Nanobody design against a DUF2285 domain-containing protein

The target is a DUF2285 domain-containing protein from Sphingomonadaceae: MPCTVFEVRRLAPEASVATRYDQQHFVTYARLLSAERAGADWREAASSILLCDVDRDPDGSRQCWESHLARAHWVVGA

The starting nanobody, numbered sequentially along its chain: QVQLVESGGGLVQAGGSLRLSCAASGSITNILRMGWYRQAPGKQRELVAAILVGDIIEYADSVKGRFTISRDNAKNTVYLQMNSLKPGDTAVYYCNLRLFIGIEIYDYWGQGTQVTVSS

Nothing here is measured in a laboratory; all structures and effects on binding are computed predictions.

1. We begin with phenylalanine in place of Ile105, a residue in the binder's CDR3 loop that touches target Ala18 and Val75. The variant is predicted to bind worse than the starting design, our baseline. The ring also reaches target Trp74 and Ala78, but binder Arg33 and Arg98 each lose a hydrogen bond to the target backbone, perhaps displaced by its bulk.

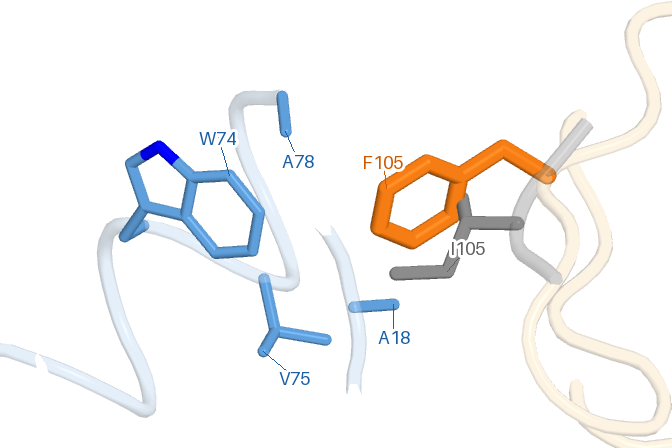
Phenylalanine (orange) in place of Ile105 (gray), with target Ala18, Trp74, Val75 and Ala78 (blue). In every panel, a dashed line is a polar contact in that particular model; only those that persist from model to model count as bonds in the text.

2. Staying in CDR3, we put isoleucine in place of Arg98 and lysine in place of Phe100. The arginine hydrogen-bonds to the backbone of target Trp74 and Val75; the ring touches target Ala18, Asp22, Gln23, Phe26 and Val75. Predicted affinity is far lower. No reliable pose emerges, plausibly because hydrogen bonds and aromatic packing disappear together.

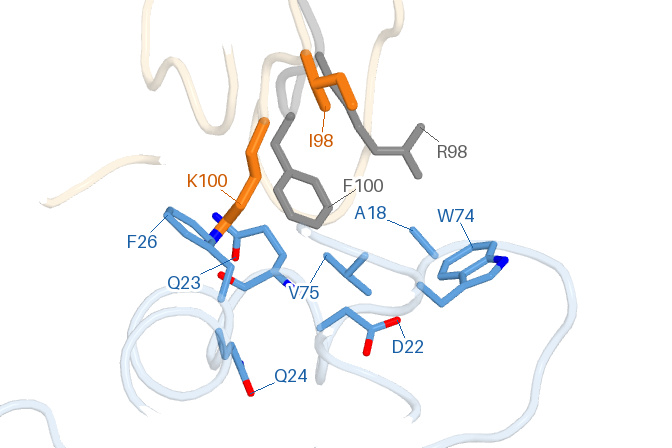
Binder Ile98 and Lys100, overlaid on the baseline pose near target Phe26, Trp74 and Val75.

3. Next come phenylalanine in place of Leu32 in CDR1 and leucine in place of Ile103 in CDR3. Leu32 rests against target Phe26 and Val75, while Ile103 grazes target Ala18, Arg20 and Gln23. This variant greatly underperforms in silico. Its placement is uncertain, so crowding at position 32 is only a guess.

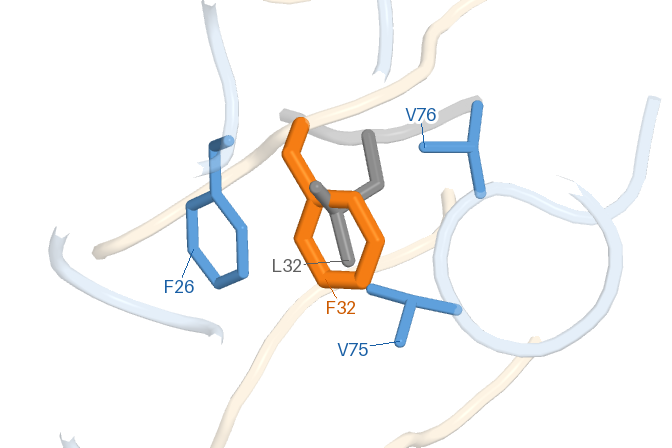
Phenylalanine in place of Leu32, with target Phe26, Val75 and Val76.

4. Now phenylalanine in place of Leu32 comes with methionine in place of Phe100, changing two binder residues that share target Phe26 and Val75. The pair is predicted to bind far worse. Phe32 adds target Val76, but Met100 keeps only target Asp22 and Gln23. A ring at 32 apparently cannot substitute for one at 100.

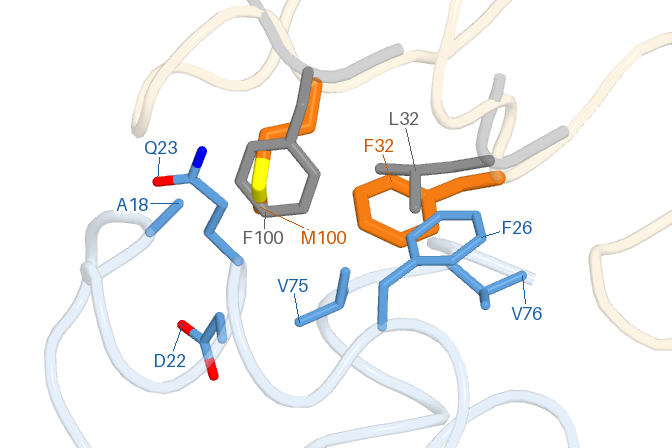
Binder Phe32 and Met100, with target Asp22, Gln23, Phe26, Val75 and Val76.

5. What about lysine in place of Leu32, the binder residue against target Phe26 and Val75? Predicted affinity falls sharply. There is no dependable pose, but burying a charge against these nonpolar side chains would probably be costly.

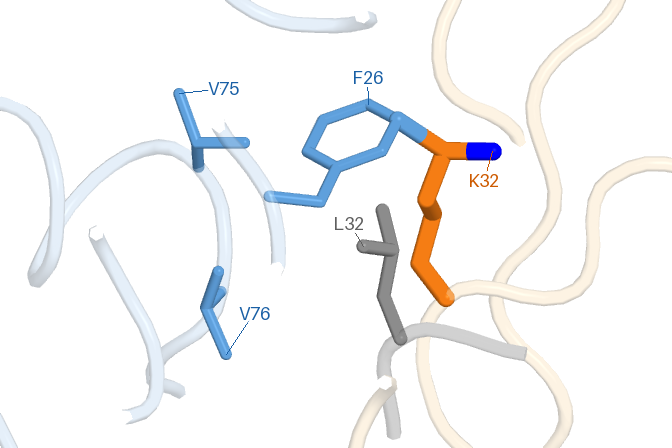
Lysine in place of Leu32, with target Phe26, Val75 and Val76.

6. We try glutamine in place of Glu58, which forms a salt bridge from CDR2 to target Arg37, and valine in place of the lightly engaged Ile103. Predicted affinity is about the same, and the baseline stays. Gln58 lies against target Arg37 and Val103 against target Arg20, suggesting the salt bridge is replaceable.

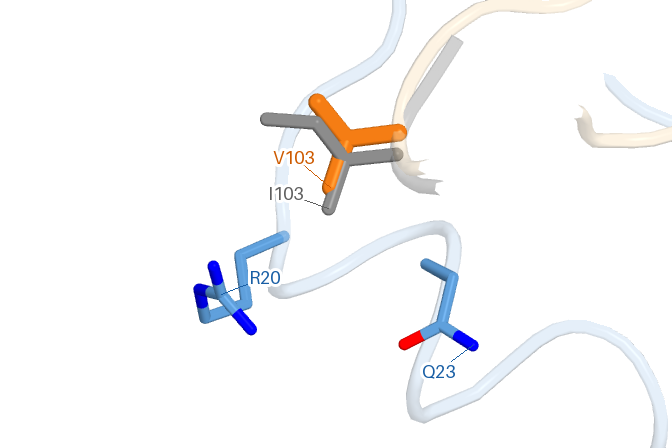
Valine in place of Ile103, with target Arg20 and Gln23.

7. CDR3 receives lysine in place of Gly102, which brushes target Gln23, and valine in place of Ile105, which contacts target Ala18 and Val75. The variant underperforms in silico. Lysine adds little contact, and the shorter valine scarcely reaches its partners. Looser packing may be responsible, though contacts also shift elsewhere.

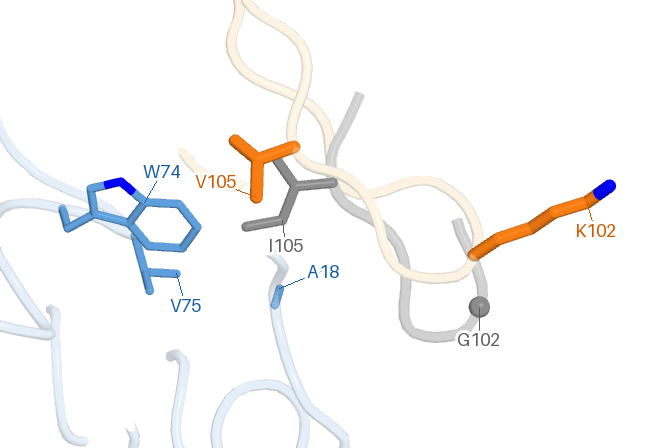
Binder Lys102 and Val105, with target Ala18, Trp74 and Val75.

8. Consider proline in place of Ile56, where CDR2 meets the target's helical Ala30, Leu33 and Ser34. It is predicted to bind about equally well and is not kept. Proline touches target Leu33 and Arg37, and the backbone of binder Gly54 hydrogen-bonds to target Ser34. This may offset losing the binder's Glu58 salt bridge and one Arg98 hydrogen bond.

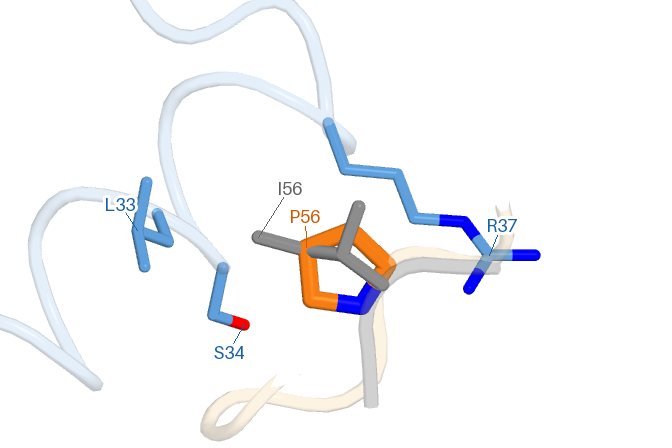
Proline in place of Ile56, with the old binder overlaid on the new pose beside target Leu33, Ser34 and Arg37.

9. Next is tyrosine in place of Phe100, adding a hydroxyl to the binder ring that touches target Ala18, Asp22, Gln23, Phe26 and Val75. Predicted affinity is higher, and this becomes the baseline. Tyrosine keeps only Gln23 and Phe26, while binder Leu52, Val53 and Ile56 gain target Ala30, Val27 and Arg31, respectively. Although some other contacts are lost, CDR2 may now sit better against the helix.

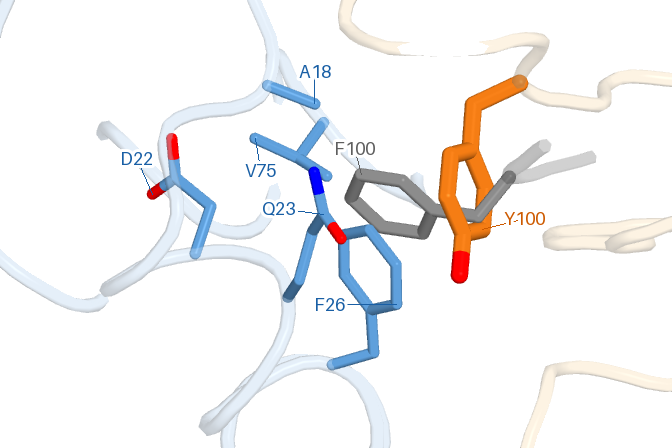
Tyrosine in place of Phe100, with target Ala18, Asp22, Gln23, Phe26 and Val75.

10. The binder now takes alanine in place of Leu52, which touches target Ala30 and Val76, and phenylalanine in place of Tyr100, which touches target Gln23 and Phe26. In silico, it underperforms by a wide margin. Phe100 recovers its earlier contacts, while Ala52 hardly reaches Val76. The drop exceeds tyrosine's earlier gain, suggesting that leucine's packing matters too.

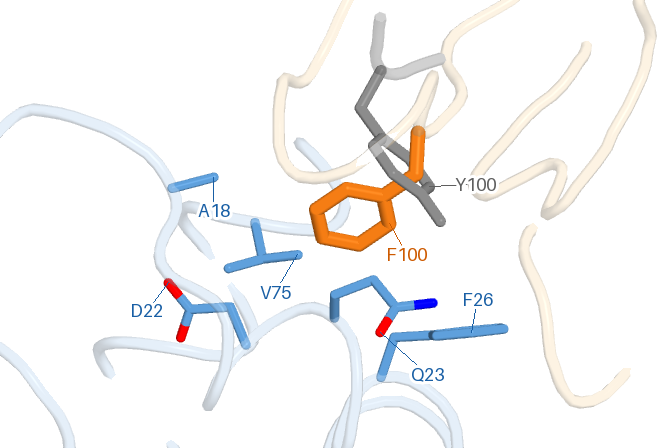
Phenylalanine in place of Tyr100, with target Ala18, Asp22, Gln23, Phe26 and Val75.

11. We pair lysine in place of Arg33, in CDR1, with tyrosine in place of Leu52. The arginine hydrogen-bonds to the backbone of target Val76 and Gly77; the leucine contacts target Ala30 and Val76. This variant is predicted to bind much worse. Tyr52 adds target Leu33, but Lys33 makes neither hydrogen bond. Losing arginine's branched set of donors may be costly, as may the ring's bulk.

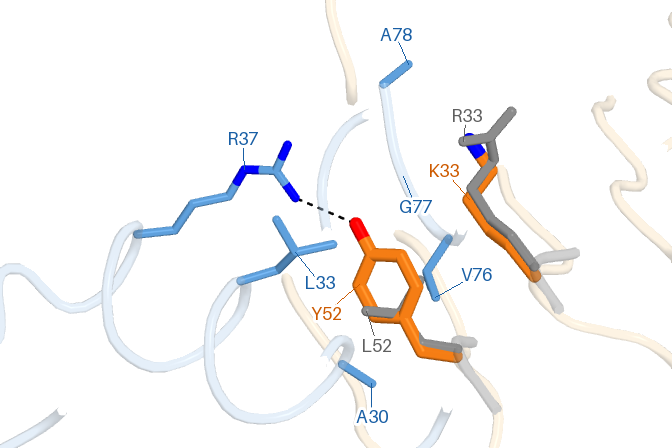
Binder Lys33 and Tyr52, with target Ala30, Leu33, Val76 and Gly77.

12. Now the binder has isoleucine in place of Glu58 and asparagine in place of Ile103. In this baseline, Glu58 hydrogen-bonds to target Ser34 and pairs with target Arg37; Ile103 touches target Val17 and shares a backbone hydrogen bond with target Ala18. The variant outperforms the baseline in silico, and both changes carry forward. Ile58 packs against Ser34 and Arg37 without polar bonds, while Asn103 preserves its predecessor's contacts. Isoleucine may be cheaper to bury, or asparagine may suit an exposed edge; we cannot separate them.

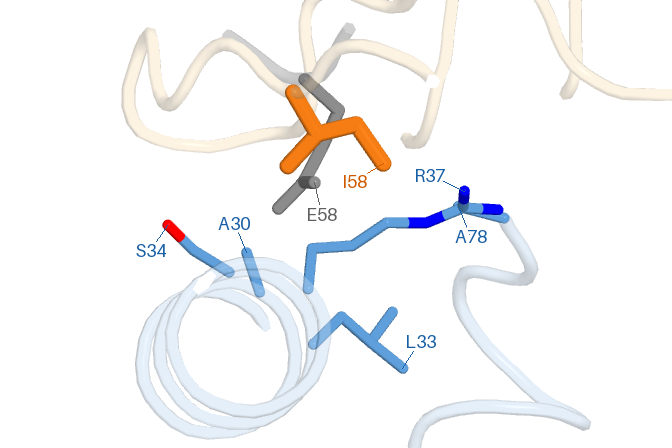
Isoleucine in place of Glu58, with target residues including Ser34 and Arg37.

13. In CDR2 we put methionine in place of Leu52, now touching target Ala30, Leu33 and Val76, and alanine in place of Gly54, which skims target Val27. Predicted affinity is lower. Methionine keeps the same partners and alanine settles against Val27, so the contacts do not explain the loss.

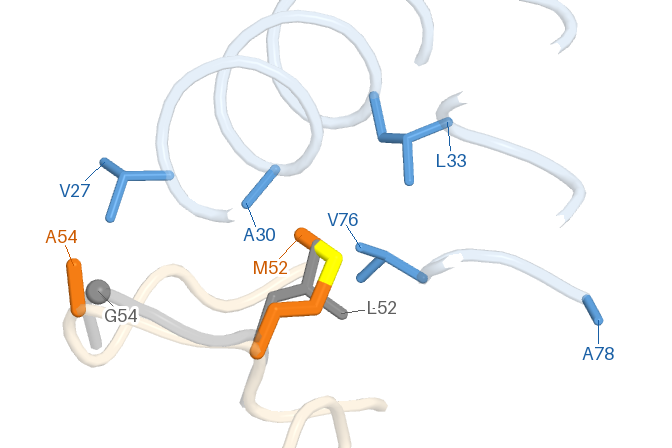
Binder Met52 and Ala54, with target Val27, Ala30, Leu33 and Val76.

14. Take isoleucine in place of Tyr106, a CDR3 residue without a lasting target contact. The variant matches the baseline in silico and is set aside. Isoleucine also stays off the target. Binder Tyr100 gains contact with target Ala18 and a hydrogen bond to target Gln23, without evident benefit.

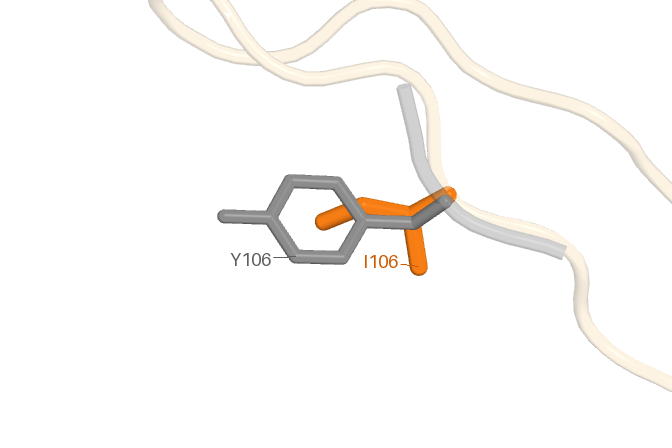
Isoleucine in place of Tyr106, with no target residue close enough to draw.

15. Back in CDR2, we try serine in place of Gly54, just touching target Val27, and phenylalanine in place of Ile56, against target Ala30 and Arg31. The result is predicted to bind far worse. No trustworthy pose remains; the ring may crowd the helix, or the loop may need glycine's flexibility.

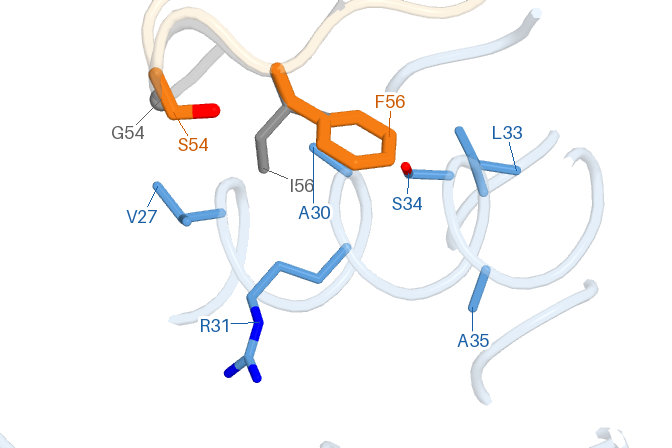
Binder Ser54 and Phe56, overlaid on the baseline pose near target Val27, Ala30 and Arg31.

16. What happens with aspartate in place of Tyr100, the binder's ring against target Gln23 and Phe26? It underperforms heavily in silico. The binder cannot be placed with confidence, probably because a short, charged side chain cannot replace aromatic packing.

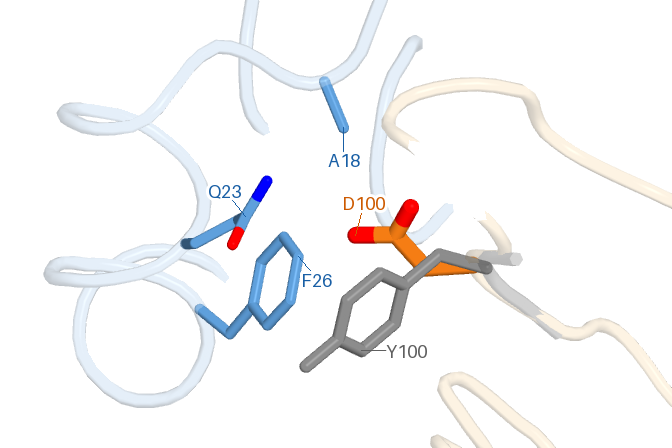
Aspartate in place of Tyr100, overlaid on the baseline pose near target Ala18, Gln23 and Phe26.

17. We put serine in place of Thr29, a CDR1 residue with no consistent target contact. Predicted affinity is essentially unchanged, and the baseline stays. Serine finds no steady partner either, so the missing methyl group probably matters little.

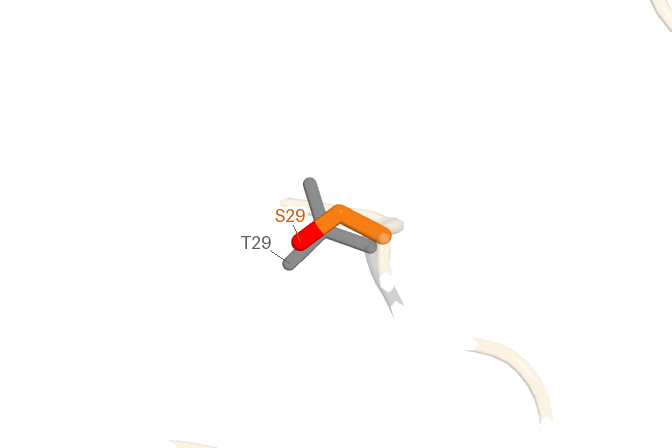
Serine in place of Thr29, with no target residue close enough to draw.

The best design is variant 12, carrying Ile58, Tyr100 and Asn103. It has a confidently modelled interface and is predicted to bind far better than the start: QVQLVESGGGLVQAGGSLRLSCAASGSITNILRMGWYRQAPGKQRELVAAILVGDIIIYADSVKGRFTISRDNAKNTVYLQMNSLKPGDTAVYYCNLRLYIGNEIYDYWGQGTQVTVSS

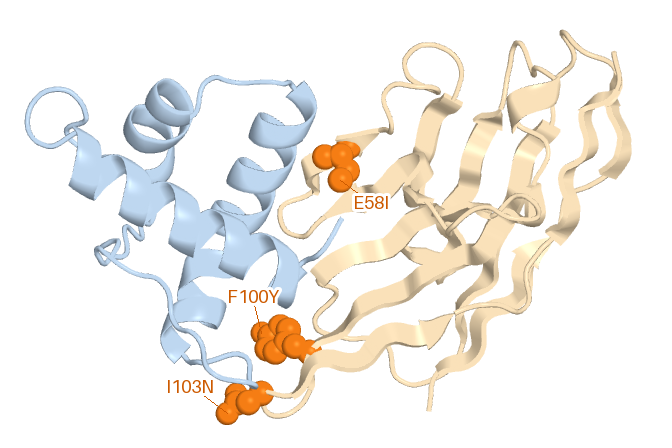
The final complex, with the target pale blue, the binder pale orange and its changed side chains as orange spheres.

So what does this target want? The predictions favor nonpolar packing around target Phe26 and Val75, supplied by binder Leu32, Ile105 and an aromatic ring at 100, preferably tyrosine. Along the target helix from Phe26 to Arg37, they favor the binder's aliphatic Leu52, Val53, Ile56 and Ile58, with no need for a salt bridge. Binder Arg33 and Arg98 supply hydrogen bonds to the target backbone from Trp74 to Val76. Binder Asn103 pairs through its backbone with target Ala18, though its predicted benefit appears only together with Ile58.

The predictions argue most directly against lysine at binder position 32, aspartate at 100 and phenylalanine at 105. Paired changes also caution against replacing either arginine, Leu52 or Gly54, shortening Ile105, or putting rings at 32 or 56.